A phenylalanine on a helix marks this site on a bacterial PqqD family protein, lying among aliphatic side chains beside an exposed β-strand edge. The binder is a 72-residue miniprotein. All structures and binding outcomes described here are computed predictions, not measurements.

Target sequence: MTPTLNHRPVRATTVTTSMVGEEAVLLQPDHGQIKVLNDVGARVWQLADGTRTVRSIVAEICLEYEVEQERAEADTLAFIADLEAKSLLMLEPSAHPGEAASGDP

Starting binder sequence: MSEEEKLEEEAKKENEELAKKVKEETGGEVMPEEWILFNLKGKEPTRLVAVAYEKDGNFYIVVDGKYKLIKQ

Computed backbone of the complex, before any changes:
């Protein structure tokens, strides 16, 4: 699934997270390996609690890491797509009317 | 050899040594790991030396010589 700025990413409940310093260690019980996220990835992972759109997550990343919004948007969307492809998180659509939906205006 | 290649080689050696020590000390099954990096341009890449293992249905990680249970 291709993430958008209006999706709300949420960590899969089957994934166990352990923070090690600023990094995150993720365990998927049936996969026989662990996944390790670096500091920025771990921050995005923690923000992906189902209460924030990707847009909101990007805003936090821009403030914390002092990076340009366009770059942060592209990098964050790509990172979230990778996590979704690995079944580490899911994408919930926003239900609010002001969202960028696939339907025409 | 580039500076990044030197750091990678050093981390690989440290990881292998830690994996041997963990297996010897715990008898556990060392698990492979996959890094998923979010590299914002202008940020230095992260190099973590850690070993994950399973023993008796429990999952652990070792970082800096400390053992942490991550799942039972």

At the start, the binder's first strand pairs with the backbone of target I34 and V36, while binder I36 and F38 both rest against target F79. Each step is compared with the working design, the best so far, and its replacements are kept only where stated.

## Step 1: M31L

The calculation is indifferent to M31L. The binder's loop methionine lies across target L27, G32, Q33 and I34, whereas the shorter leucine only grazes L27, G32 and I34. Close packing here appears dispensable.

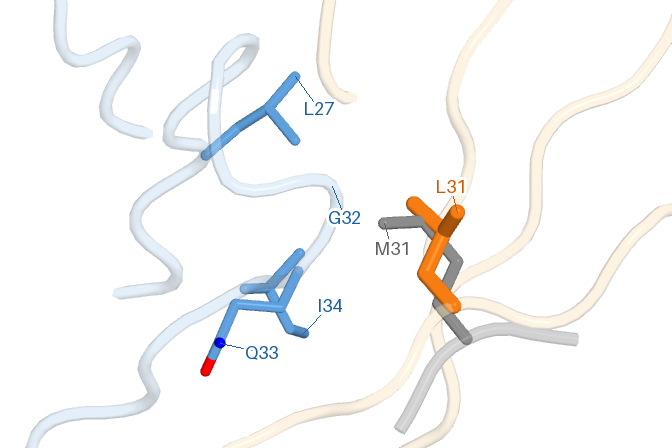
M31L near target L27, G32, Q33 and I34, with the old side chain gray, the new one orange and target residues blue. Throughout, dashed lines are the polar contacts of just the one model drawn; the text goes by what most predictions agree on, which may be fewer bonds.

## Step 2: I36V

I36V has essentially no predicted effect. Valine, one carbon smaller, loses target L83 but retains K35, L37, F79 and K86, along with the backbone hydrogen bond to target V36. Either branched side chain seems adequate on this strand.

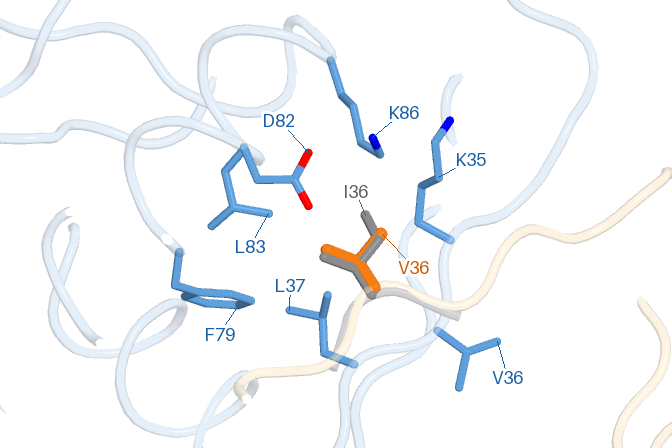
I36V with target K35, V36, L37, F79, L83 and K86.

## Step 3: K43Q/K71M

The pair K43Q/K71M is neutral in the calculation. Binder loop position 43 trades packing against target Y65 for a faint contact with V40. On the fourth strand, position 71 releases target L27 and only brushes T16. The two lysines' contacts seem to add little at this stage.

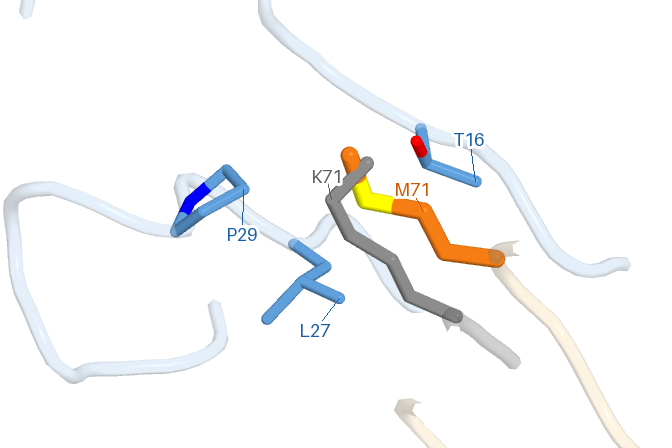
K71M with target T16, L27 and P29.

## Step 4: L37D

The predicted effect of L37D is strongly positive, and it enters the working design. Both residues lie against target N38, so the direct contact does not explain the gain. Further along the binder loop, T46 now meets target V36 and L37, and L48 meets V36. Aspartate often stabilizes turns and may help arrange this loop against the target.

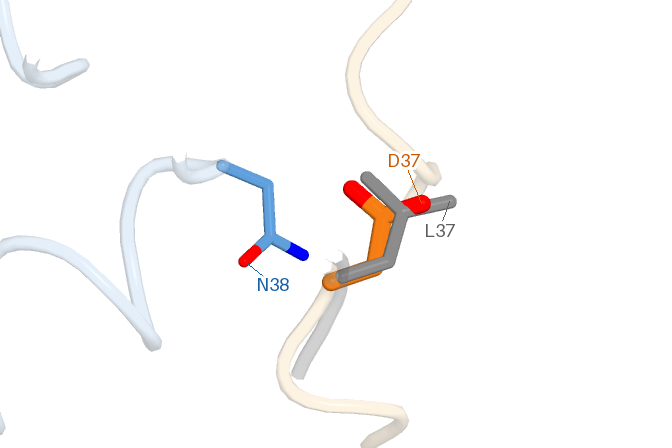
L37D beside target N38.

## Step 5: E33K/D37L

E33K/D37L is strongly disfavored. Binder positions 33 and 37 still touch target I34 and N38, respectively, but binder T46 loses target L37. Undoing the previous gain could account for the result, so the charge reversal at 33 cannot be judged separately.

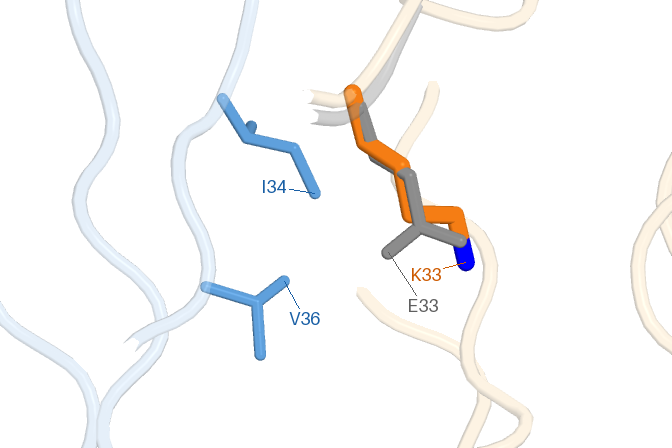
E33K with target I34 and V36.

## Step 6: L48H

For L48H, the predicted effect is large and negative. The binder's loop leucine covers target V20 and V36, while histidine finds no stable contact, and binder T46 also leaves V36 and L37. A polar ring is probably a poor partner for the two valines.

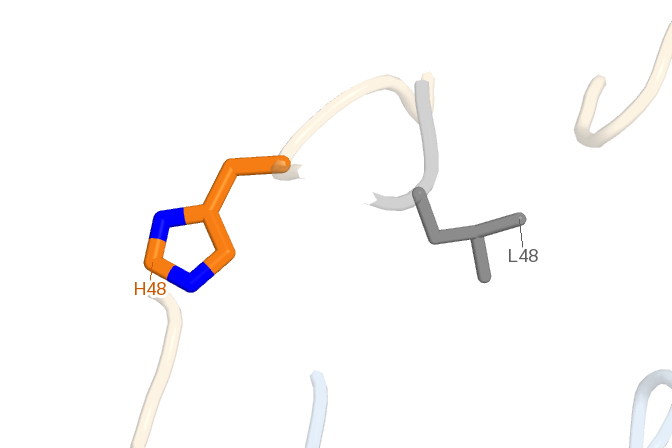
L48H, with the old binder superposed on the new pose.

## Step 7: L48K

The calculation strongly disfavors L48K. Lysine abandons the same valines and merely skims target E23, and binder T46 again loses its packing. Together with histidine, this suggests that position 48 needs a nonpolar side chain, and that a nearby acid offers little compensation.

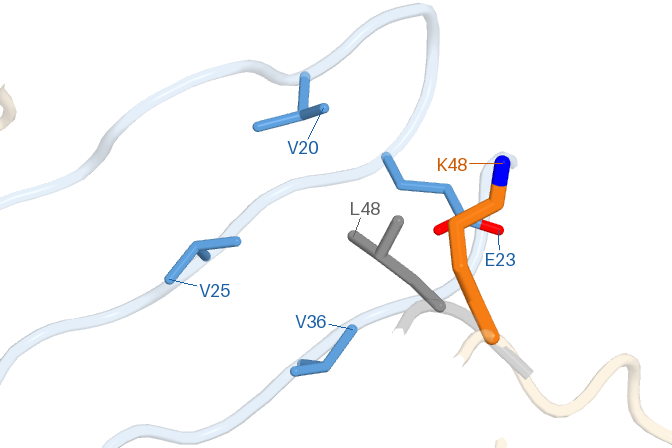
L48K with target V20, E23, V25 and V36.

## Step 8: A52K/I70S

A52K/I70S has a strongly negative predicted effect. Beforehand, A52 on the binder's second strand touches target I34, and I70 on the fourth touches L27. The variant cannot be placed reliably, so its contacts are unknown. Burying a charge or removing a hydrophobic side chain could each be responsible.

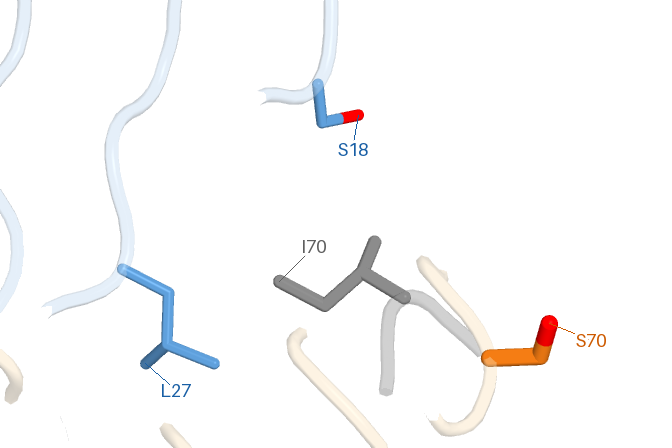
I70S near target S18 and L27, with the variant superposed on the earlier design's pose.

## Step 9: K68R

K68R is disfavored by the calculation. On the binder's fourth strand, arginine preserves the lysine's hydrogen bond to target S18 and adds one to the M19 backbone. These contacts leave the decline unexplained: an extra hydrogen bond does not guarantee a better design.

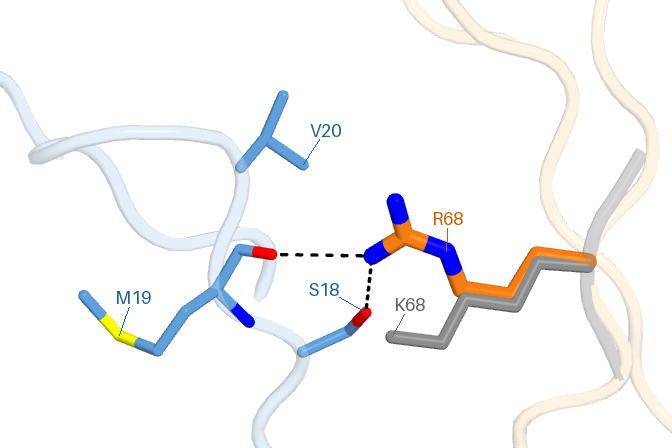
K68R with target S18, M19 and V20.

## Step 10: E33P/L40I

The calculation favors E33P/L40I, and both replacements join the working design. Binder P33 keeps the contact with target I34, and loop residue I40 keeps those with V40, Y65 and V67. Binder E34 gains a salt bridge to target K35. Proline may stiffen the entry to the pairing strand, or isoleucine may fit its nonpolar patch better; the step does not separate them.

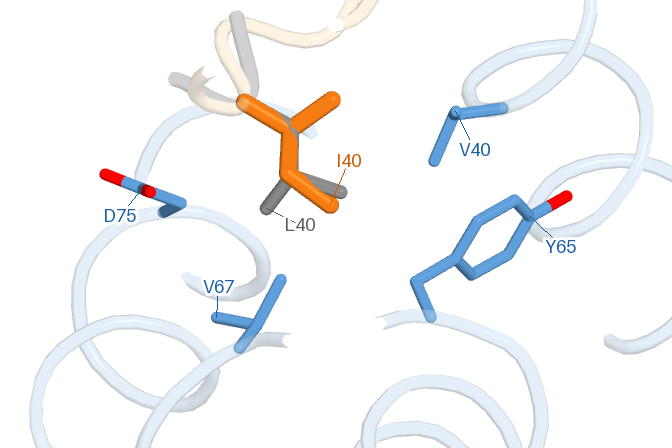
L40I with target V40, Y65, V67 and D75.

## Step 11: P33D

The predicted effect of P33D is negative. Aspartate still touches target I34, but binder E34 loses its salt bridge to K35 and binder I36 loses target K86. This fits the idea that proline holds the strand in a useful shape.

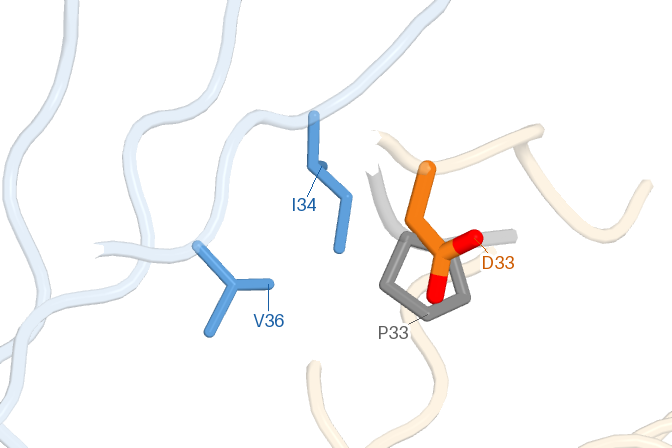
P33D with target I34 and V36.

## Step 12: P33N/F38L

P33N/F38L is disfavored. Binder N33 touches target V36 as well as I34, and the bridge to K35 disappears. Leucine at binder loop position 38 keeps the backbone hydrogen bond to target N38 and most of the pocket around F79, gaining G41 but losing T76. Losing proline was already costly in step 11, so leucine's share is uncertain.

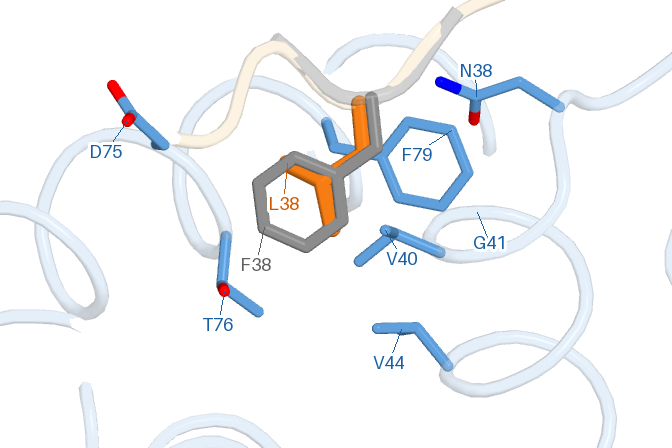
F38L with target N38, V40, G41, V44, D75, T76 and F79.

## Step 13: A50L

A50L leaves the prediction about where it was. The binder's loop alanine scarcely reaches target I34, whereas leucine packs against both V25 and I34. Meanwhile, binder E44 loses its backbone hydrogen bond to target N38, and T46 loses V36 and N38. The added hydrophobic contact brings no net benefit.

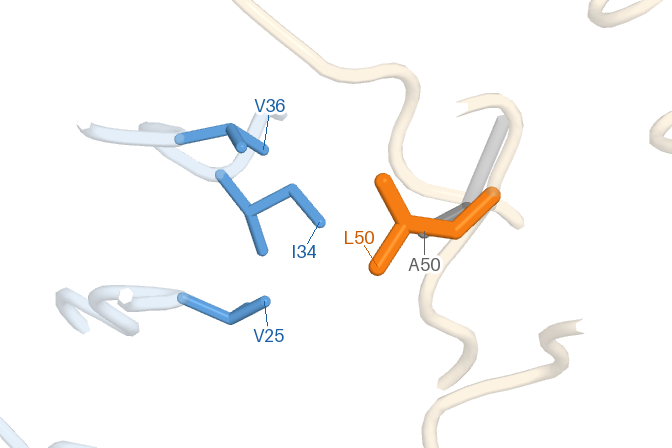
A50L with target V25, I34 and V36.

## Step 14: A52I

With A52I, the predicted effect is negative. Isoleucine extends a marginal contact with target I34 into packing against V25, L27 and I34, but binder I70 loses L27. The added bulk may crowd the meeting of the two sheets, consistent with the lysine-containing variant in step 8.

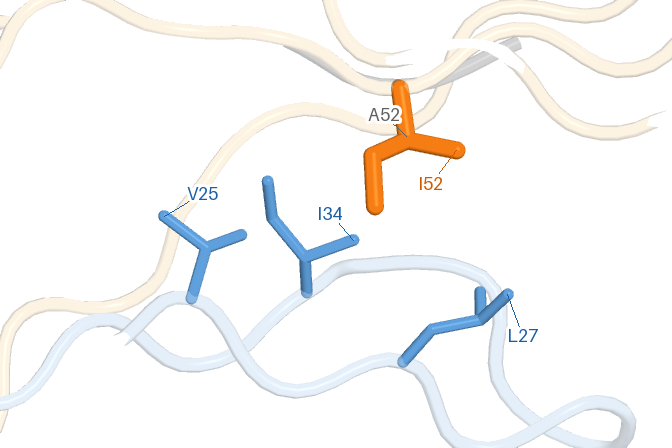
A52I with target V25, L27 and I34.

## Step 15: N39K/E44D

The calculation registers no clear change for N39K/E44D. In the binder loop, position 39 stays at the fringe of target D75, and position 44 keeps its backbone hydrogen bond to N38, which needs no particular side chain. The bridge from binder E34 to target K35 vanishes without evident cost, so it probably does not explain steps 10 to 12 alone.

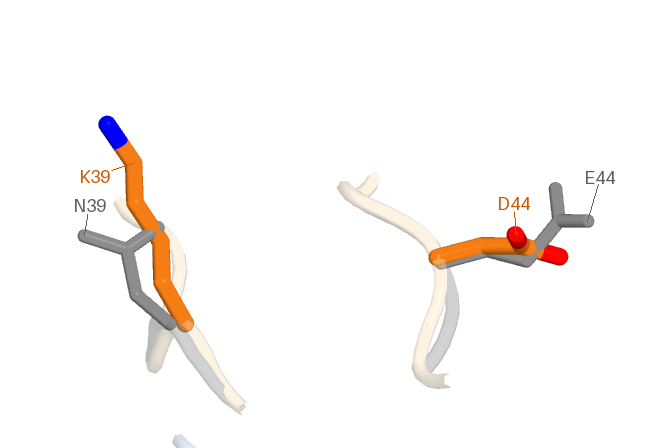
The binder replacements N39K and E44D.

## Step 16: F38W

F38W is disfavored by the calculation. Tryptophan reaches target I61, V67 and A72 and forms a hydrogen bond to T76, but gives up V44. Binder I40 also loses target V40 and Y65. The larger ring seems to win its new contacts by disturbing the packing next door.

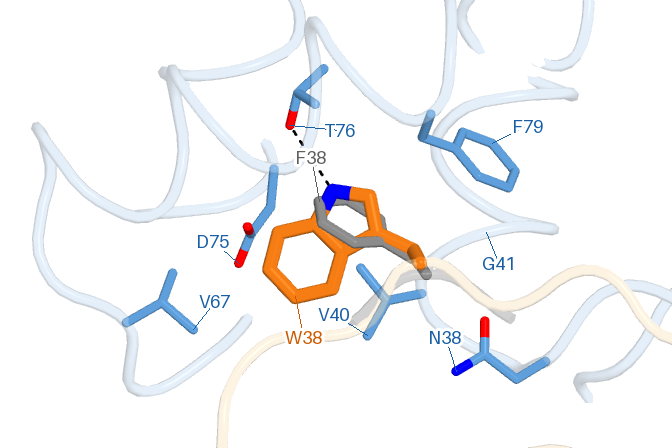
F38W with target N38, V40, V67, D75, T76 and F79.

## Step 17: I36V

On the current working design, I36V has no appreciable predicted effect. Valine loses target F79, L83 and the backbone hydrogen bond to N38, while keeping K35, L37, K86 and the pairing with target V36. As in step 2, slightly less bulk is tolerated.

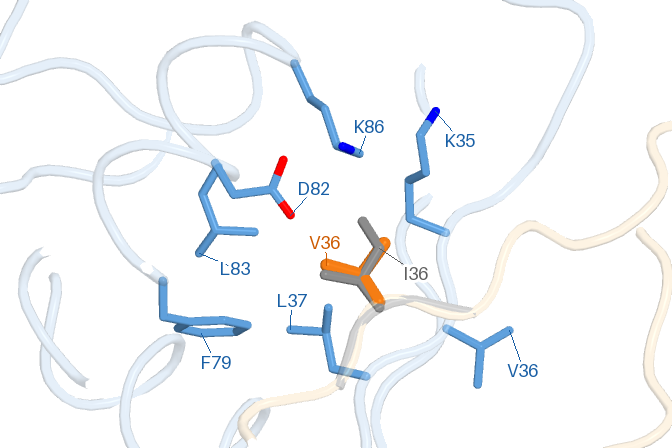
I36V with target K35, V36, L37, F79, L83 and K86.

## Step 18: A50V

The predicted effect of A50V is positive, and the working design takes it up. Valine packs against target V25 and I34, where alanine hardly made contact. Leucine made the same contacts, with the same losses at binder E44 and T46, so contacts alone do not explain the difference. Valine's compact shape or its preference for an extended backbone may suit this position.

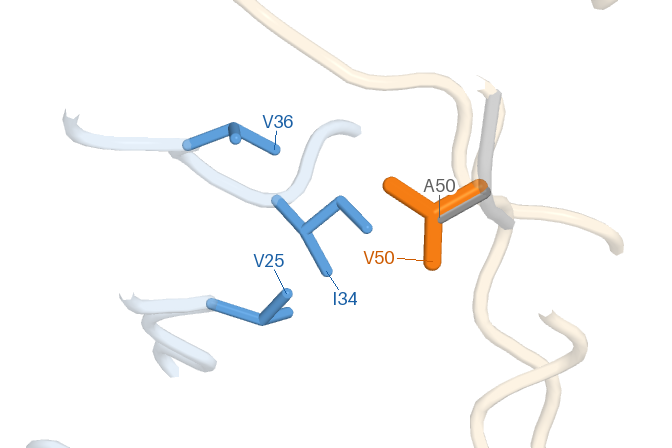
A50V with target V25, I34 and V36.

## The final design

The best design carries E33P/L37D/L40I/A50V. The calculation strongly favors it over the start and models its interface with confidence.

Final binder sequence: MSEEEKLEEEAKKENEELAKKVKEETGGEVMPPEWIDFNIKGKEPTRLVVVAYEKDGNFYIVVDGKYKLIKQ

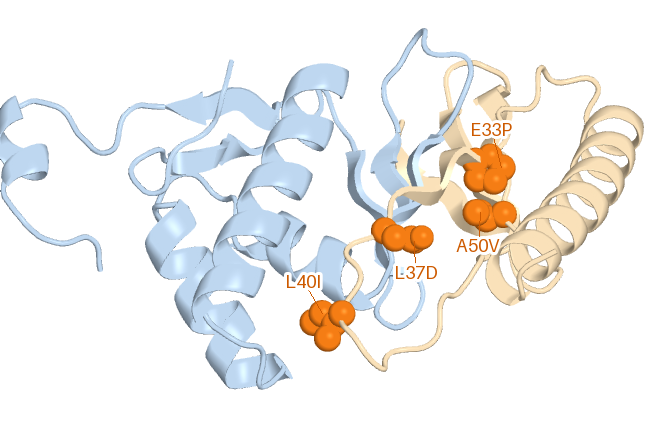
The final complex, with the target pale blue, the binder pale orange and side chains that differ from the start as orange spheres.

The predictions favor a binder that pairs its backbone with target I34, V36 and N38 and places well-sized hydrophobic groups on either side. Toward the helices, these are isoleucine or valine at binder position 36, phenylalanine at 38 against target F79, and isoleucine or possibly leucine at 40 against V40, Y65 and V67. Toward the sheet, they are leucine at binder position 48 over target V20 and V36, valine at 50 against V25 and I34, and a small alanine at 52.

Proline at binder position 33 and aspartate at 37 are also favored, probably for shaping the backbone. The calculation argues against polar or charged residues at 48, extra bulk at 38 or 52, and arginine in place of lysine at 68, even where such replacements add contacts.